# Side-chain changes in a minibinder against GldH

The target was GldH, a gliding motility lipoprotein from Alistipes. Its site consisted mostly of beta strands and their adjoining loops, with a mix of charged and hydrophobic side chains.

Target sequence, which may be one domain of the protein: MSPHGAAVTDVNASGWGTPAAIVFTNTDTTTLRDMDLFLRYDDRMDEDTLTVRIAVVTPDSLRHEEAFRLALPAAHTPAALSREADLPYRRRIRFARTGDYCITVTPGRPVKGVEAVGINIVKSE

Starting minibinder, 65 residues: MKLDIKDDTLKFLGKNNEPLFSQPLEAMSFEVVKEAIEIAKKENIPLSKEAEKFFKEFEEKYLNN

This is the structural model for those sequences.
Amino acid sequence: MSPHGAAVTDVNASGWGTPAAIVFTNTDTTTLRDMDLFLRYDDRMDEDTLTVRIAVVTPDSLRHEEAFRLALPAAHTPAALSREADLPYRRRIRFARTGDYCITVTPGRPVKGVEAVGINIVKSE
Amino acid sequence: MKLDIKDDTLKFLGKNNEPLFSQPLEAMSFEVVKEAIEIAKKENIPLSKEAEKFFKEFEEKYLNN
């Protein structure tokens, strides 16, 4: 489901280790945008941080990849089976080409409890 | 891909100097700058004189000290 041009992709909660791919189709080369990572996870995710690799392939087929450490809010209600988190990644990015930026998120090692992964890209204030 | 810094902005450029994406330096977190330096070294990404100076200064101030 992608209400703002970002995608959320289901992953295998028993063991997520494969790239989760999101496509951002850019039509405005001047707008600054904020990127947040979205995760839905349950109590099987038992660490406070998660390192992911985030790869971007530009419309010109050039690849840039980086590691990024996520701070995950701890579950605090026993009745909740899963949590959703929007985690800041980059602020005030200008995507300078029109076309598709393919963004993939891959955990640094297999993780349990993550049910969905996404990237939310919105206009910066 | 190559990197330049102009007007306090880190710019990611293609082979023919086409702009791909950019981010003001003041909007880059410590972790993002650190990773950019590591990737540039790992992949031998060409750096402009300005980008090289910024990365060396950042390393000296925050990563090697």
């Amino acid at each position: 489901m992608s209400p703002h041009g970002a995608a959320v992709t289901d992953v295998n909660a028993s063991g997520w280790g494969t790239p989760a791919a999101i496509v951002f189709t850019n039509t405005d080369t001047t707008t600054l945008r904020d990127m947040d990572l979205f995760l839905r996870y349950d109590d099987r995710m038992d660490e406070d941080t998660l390192t992911v690799r985030i790869a971007v392939v530009t419309p010109d087929s050039l690849r840039h990849e980086e590691a990024f450490r996520l701070a995950l809010p701890a579950a605090h209600t026993p009745a909740a089976l899963s949590r959703e988190a929007d985690l800041p990644y980059r602020r005030r990015i200008r995507f300078a080409r029109t076309g598709d930026y393919c963004i993939t998120v891959t955990p640094g090692r297999p993780v349990k409890g993550v049910e969905a992964v996404g990237i939310n890209i919105v206009k910066s204030e | 891909m190559k990197l330049d810094i102009k007007d306090d902005t880190l710019k990611f450029l293609g082979k023919n100097n086409e702009p791909l994406f950019s981010q003001p330096l003041e909007a880059m977190s410590f972790e993002v700058v650190k990773e950019a330096i590591e990737i540039a070294k790992k992949e031998n990404i060409p750096l402009s004189k300005e980008a090289e100076k910024f990365f060396k200064e950042f390393e000296e101030k925050y990563l090697n000290n």

All structures and binding effects described here were predicted by a model, and none is an experimental result. Each trial made one change to the binder and was compared with the running best, initially the starting design.

## 1. A27D

A27D scored below the starting design. Binder A27 sat in a loop against target R91 and R92, and with aspartate there the binder could not be placed reliably. An acid beside two arginines looks attractive, but a small nonpolar group may have fitted against them more easily than a carboxylate that must shed water.

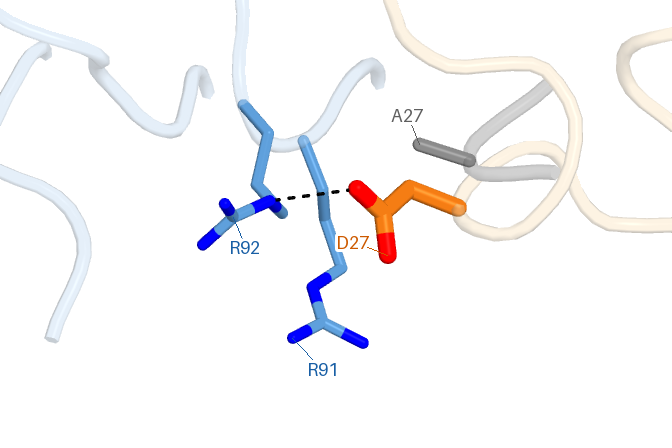
A27D beside target R91 and R92, with the old side chain in gray, the new one in orange and target residues in blue. Only one of the repeated predictions is pictured each time, with dashes for its possible hydrogen bonds; a bond that most other predictions lack is treated as absent in the text.

## 2. E31L

E31L, in the binder's first helix, also scored below the start. The glutamate had only grazed target F68. Leucine could in principle pack against that ring, but the variant's pose was too uncertain to show this, and the slight original contact did not explain the loss.

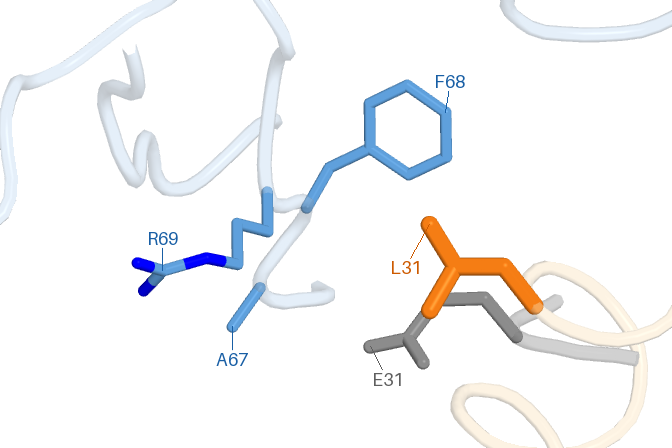
E31L near target A67, F68 and R69.

## 3. I39M

With I39M, the design scored far above the start and became the running best. Isoleucine on the first helix had hardly reached target H64 and E65, whereas methionine lay against H64, E65 and E66. Its longer, unbranched side chain probably spanned the gap to this strand better.

Elsewhere, binder E31 and E43 gained hydrogen bonds to the backbone of target R69 and E65, respectively, and binder K42 was no longer close to the like charge of target R53. These shifts may have contributed too.

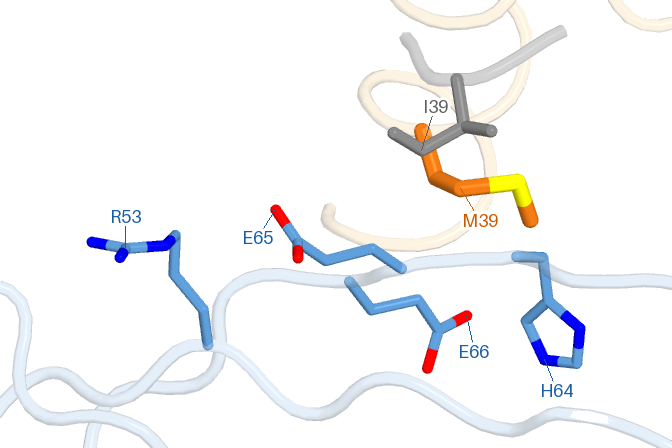
I39M with target R53, H64, E65 and E66.

## 4. E43R

E43R scored far below the running best. This helix glutamate had rested against target H64 and hydrogen-bonded to the backbone of E65, while the arginine variant had no dependable pose. A carboxylate can accept a hydrogen bond from a backbone NH and an arginine side chain cannot, which could account for the drop.

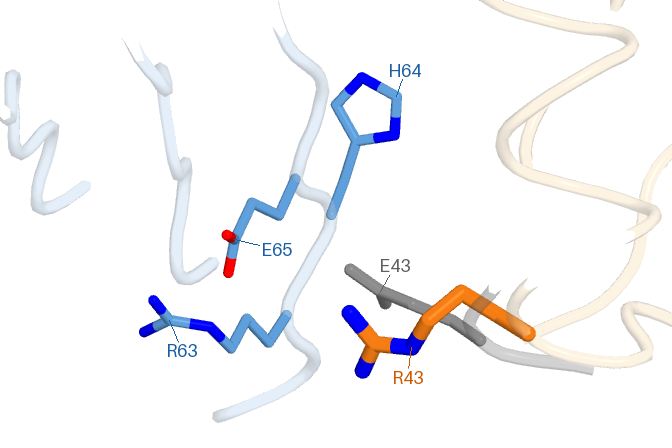
E43R beside target R63, H64 and E65.

## 5. P24Q

The P24Q variant scored below the running best. Proline, in the binder's third strand, had packed against target R92. Glutamine kept that contact and added hydrogen bonds to R92, including one between the backbones. The added bonds did not explain the result, though losing proline's rigidity may have outweighed them.

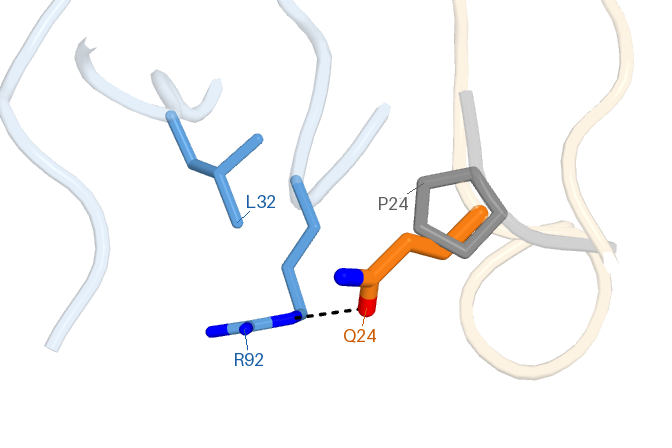
P24Q with target L32 and R92.

## 6. F12I

F12I, in the second strand, scored far below the running best. Both residues touched target H64, but a flat aromatic ring may have suited the histidine better than a branched chain. Binder F21 gained contacts with target V56 and Y101, while binder E31 lost its bond to the target R69 backbone, suggesting a wider rearrangement.

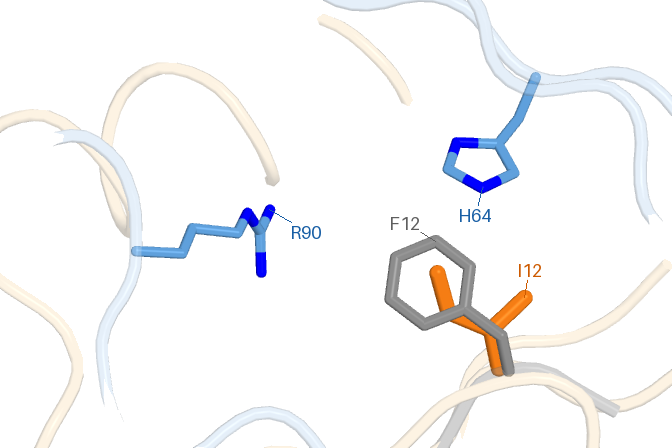
F12I near target H64 and R90.

## 7. F21V

Making the change F21V gave a design that scored far below the running best. By this stage binder F21, on the third strand, lay against target R90, I93 and F95. Valine left the binder's placement uncertain, perhaps because it was too short to reach this largely hydrophobic patch.

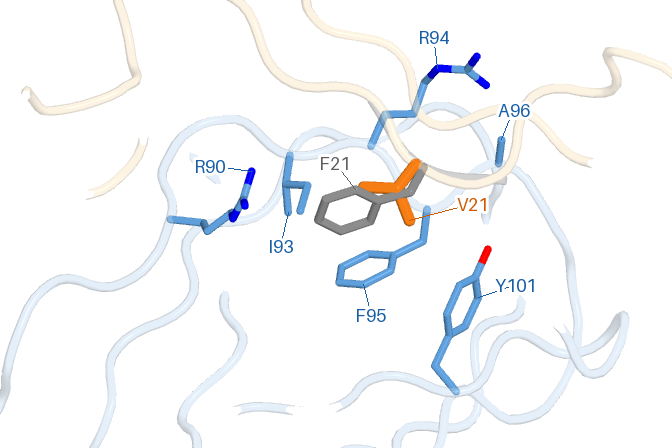
F21V among target R90, I93, R94, F95, A96 and Y101.

## 8. E18W

E18W scored far below the running best as well. The loop glutamate had been near target D60, so removing its charge might have relieved a repulsion, yet no reliable complex emerged. The contacts offered no explanation, although a bulky hydrophobic ring may have been a poor match for this loop.

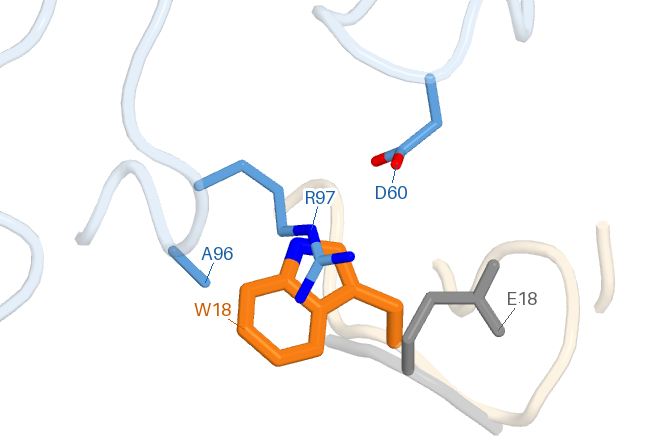
E18W laid onto the earlier design's pose, near target D60, A96 and R97.

## 9. A36Y

On the first helix, A36Y scored far below the running best. Alanine had made only glancing contact with target E66 and R90, and the tyrosine variant could not be positioned with confidence. Whatever room lay between helix and target was probably too small for an aromatic ring.

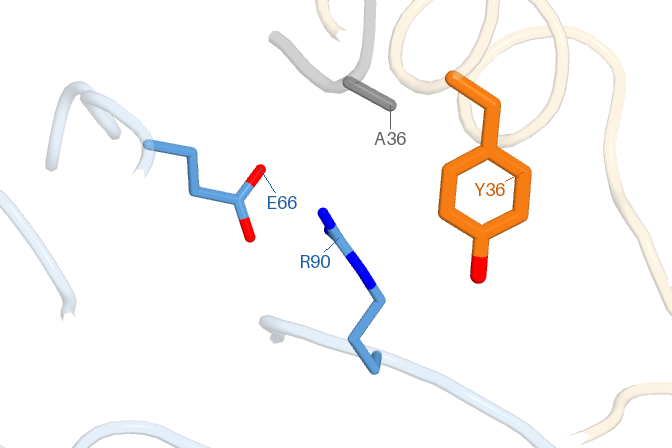
A36Y beside target E66 and R90.

## 10. F21M

F21M scored above the running best and was carried forward alongside I39M. Where phenylalanine had contacted target R90, I93 and F95, methionine settled against F95 and Y101. Taken with the valine result, this suggested that the position needed hydrophobic reach, and that a flexible chain fitted the aromatic patch better than a rigid ring.

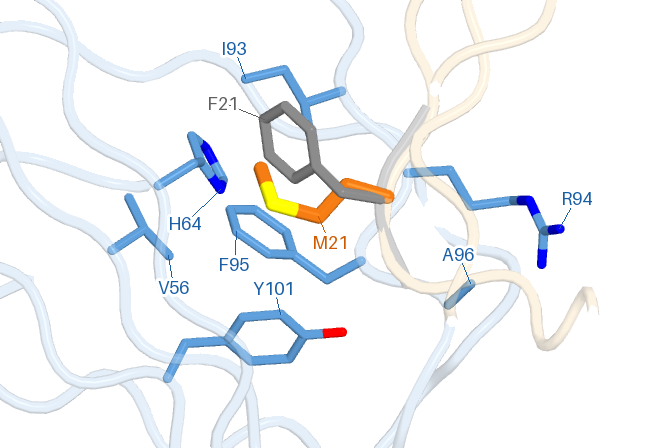
F21M among target V56, H64, I93, R94, F95, A96 and Y101.

## 11. A36T

The A36T variant scored above the running best and replaced it, making I39M/F21M/A36T the basis for comparison. Alanine had merely brushed target E66 and R90, but threonine formed a hydrogen bond to R90. Its hydroxyl likely gave the arginine a partner without demanding the space that tyrosine would need.

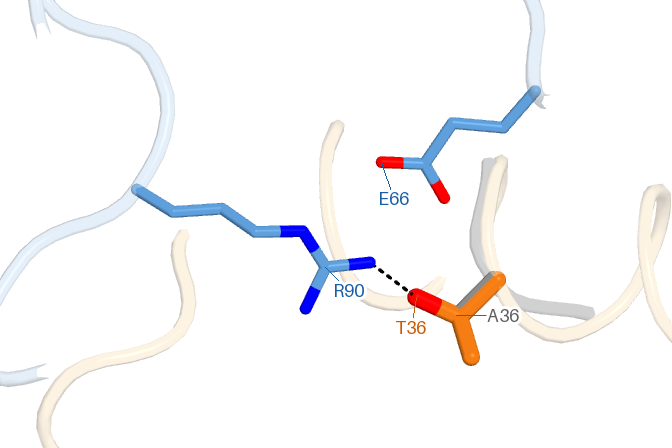
A36T beside target E66 and R90.

## 12. P24D

P24D scored below the running best. Aspartate exchanged proline's packing against target R92 for a salt bridge to the same residue. Glutamine and aspartate had now both added polar interactions here and lost ground, which suggested that proline's shape or backbone restraint was worth more.

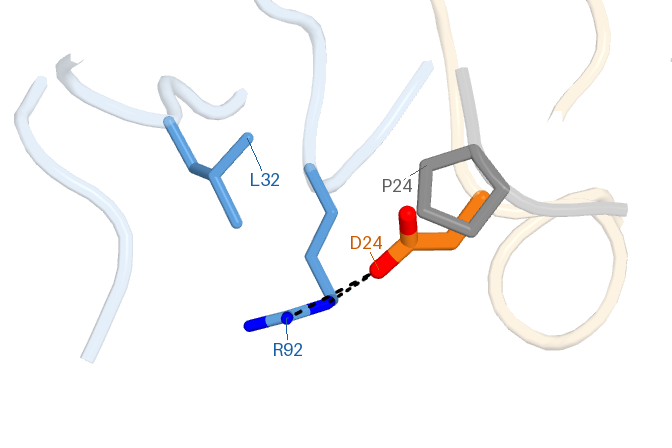
P24D with target L32 and R92.

## 13. M1F

At the binder's N terminus, M1F scored far below the running best. Methionine had touched target H64, and phenylalanine reached both R63 and H64. However, binder M39 lost its packing against target H64 and E65, and binder E43 lost its bond to the E65 backbone. The ring seemed to gain its contact at the helix's expense.

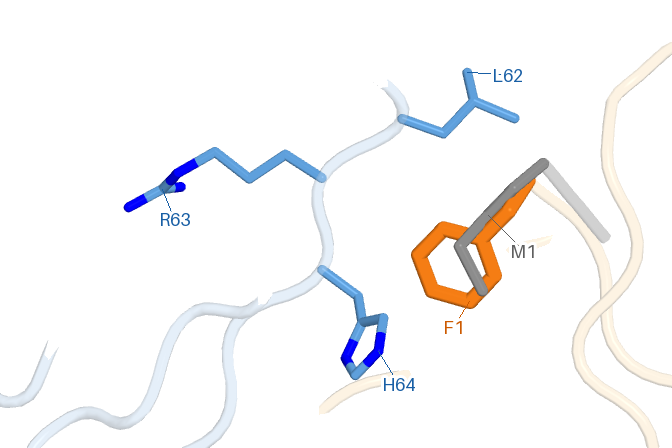
M1F near target L62, R63 and H64.

## 14. P19E

P19E scored about level with the running best and was not kept. Glutamate preserved this loop position's contact with target A96 and added a salt bridge to R94. Surface salt bridges often yield little because both partners already interact well with water, and that may have applied here.

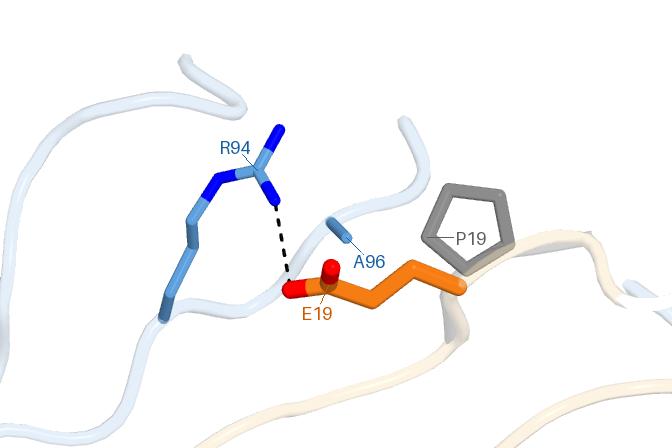
P19E beside target R94 and A96.

## 15. T36E

With T36E, the design scored below the running best. Threonine's hydrogen bond to target R90 gave way to a salt bridge, and glutamate also packed against and hydrogen-bonded to target H64, but its charge came close to target E66.

Binder M1 and M21 gained packing against target L62 and V56, respectively, and binder S22 gained a hydrogen bond to target R94. Meanwhile, binder M39 lost contact with target H64, and binder E43 lost its bond to the target E65 backbone. Repulsion and the disturbed helix contacts plausibly outweighed the additions.

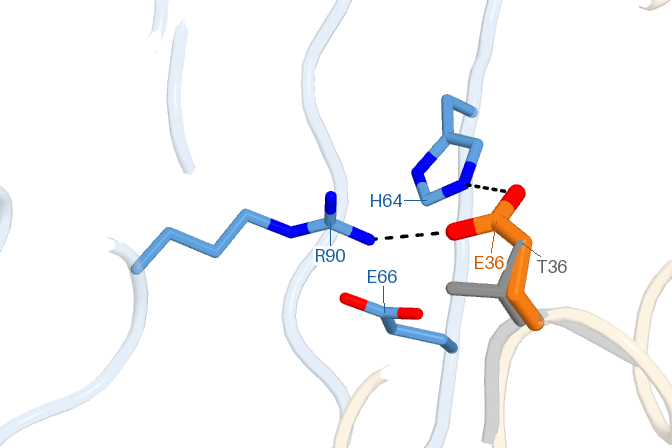
T36E with target H64, E66 and R90.

## 16. S22E

S22E scored much the same as the running best, so serine stayed. Both residues paired the third strand with target R94 through backbone hydrogen bonding, and glutamate added packing and a salt bridge to that arginine. Binder M1 gained contact with target L62 and binder M21 with target I93, while binder L20 lost target R97. The exchange brought no clear gain in predicted binding.

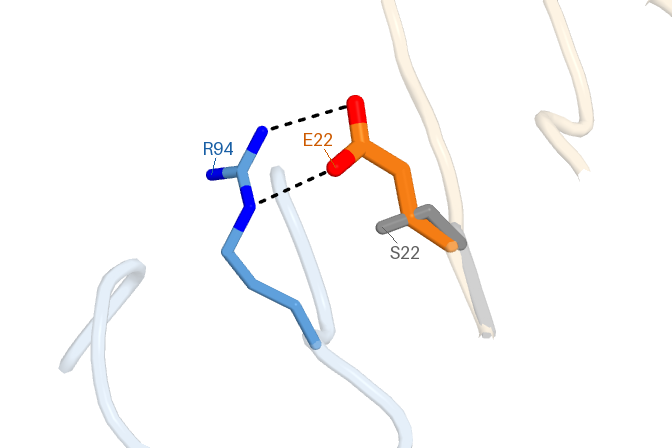
S22E beside target R94.

## 17. K42H

The helix change K42H scored on a par with the running best and was not carried forward. Neither lysine nor histidine held a consistent contact with the target, which fitted the neutral result.

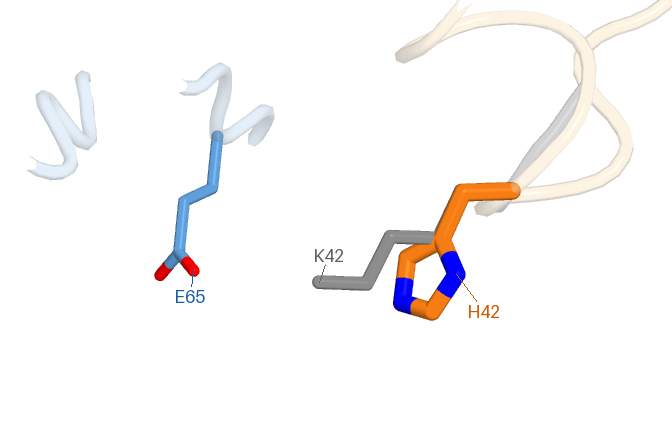
K42H near target E65.

## 18. Q23I

Q23I scored far below the running best. From the third strand, glutamine had packed against target R90 and I93 and hydrogen-bonded to both R90 and the R91 backbone. The isoleucine variant yielded no trustworthy pose. Isoleucine generally suits strands, but its side chain cannot form hydrogen bonds, and losing them was a likely cause.

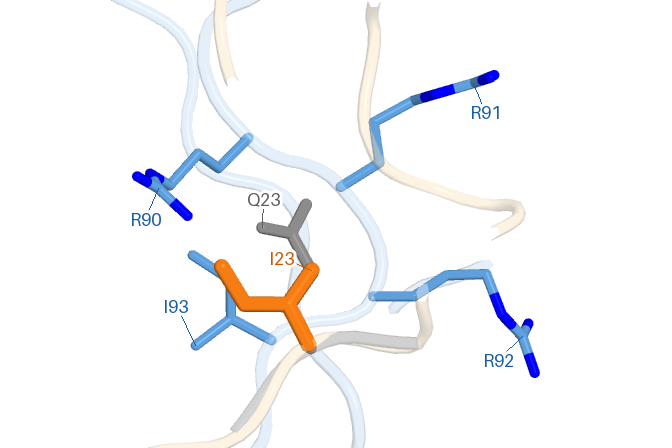
Q23I laid onto the earlier design's pose, with target R90, R91, R92 and I93.

## 19. S22W

The S22W variant scored far below the running best. Tryptophan retained serine's backbone pairing with target R94 and also lay against that residue, while binder M21 picked up contacts with target V56, H64 and I93. These additions did not explain the drop. Since glutamate was tolerated here, the bulk of the indole may have been the problem.

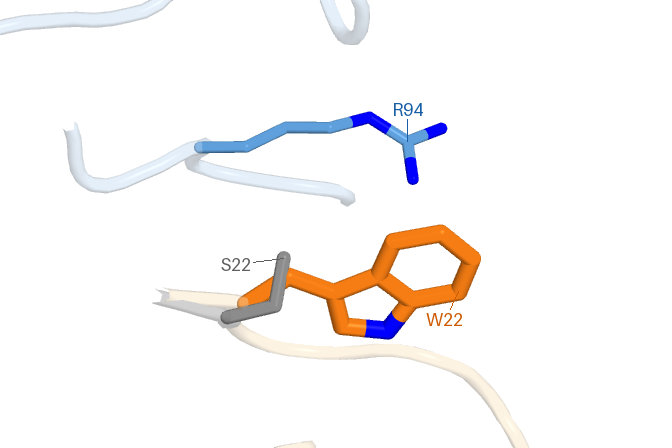
S22W beside target R94.

## The resulting design

The overall best was F21M/A36T/I39M, which scored far above the start and had a confidently predicted interface.

Final sequence: MKLDIKDDTLKFLGKNNEPLMSQPLEAMSFEVVKETIEMAKKENIPLSKEAEKFFKEFEEKYLNN

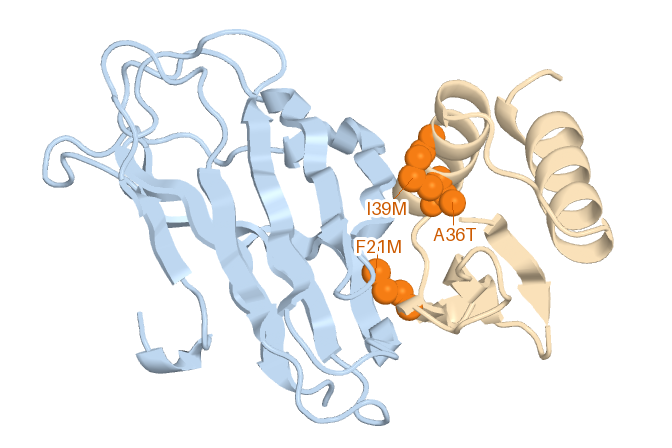
The whole final complex, with the target in pale blue, the binder in pale orange and the side chains changed by F21M/A36T/I39M as orange spheres.

## What this target wants from a binder

The predictions favored a binder that engaged GldH with both a strand and a helix. On the strand, binder L20 and S22 paired with the backbone of target A96 and R94, and L20 also packed against target T58, D60, L62 and R97. The preferred side chains were a long, flexible hydrophobe at 21 for target F95 and Y101, a hydrogen-bonding glutamine at 23 for target R90 and R91, and proline at 24 against target R92.

On the helix, the predictions favored a small hydroxyl-bearing residue at 36 for target R90, methionine at 39 along target H64 to E66, and glutamate at 43 for the target E65 backbone. Binder M1 and F12 also met target H64, and each fared better than the replacement tried.

The predictions argued against new aromatic bulk at binder positions 1, 18, 22 and 36, branched aliphatic replacements at 12, 21, 23 and 31, and charge reversal at 43. Placing acids beside the target's arginines did not help either: it was neutral at 19 and 22 and unfavorable at 24, 27 and 36. Modest changes that fitted the available space and preserved the backbone hydrogen bonds gave the best predicted binding.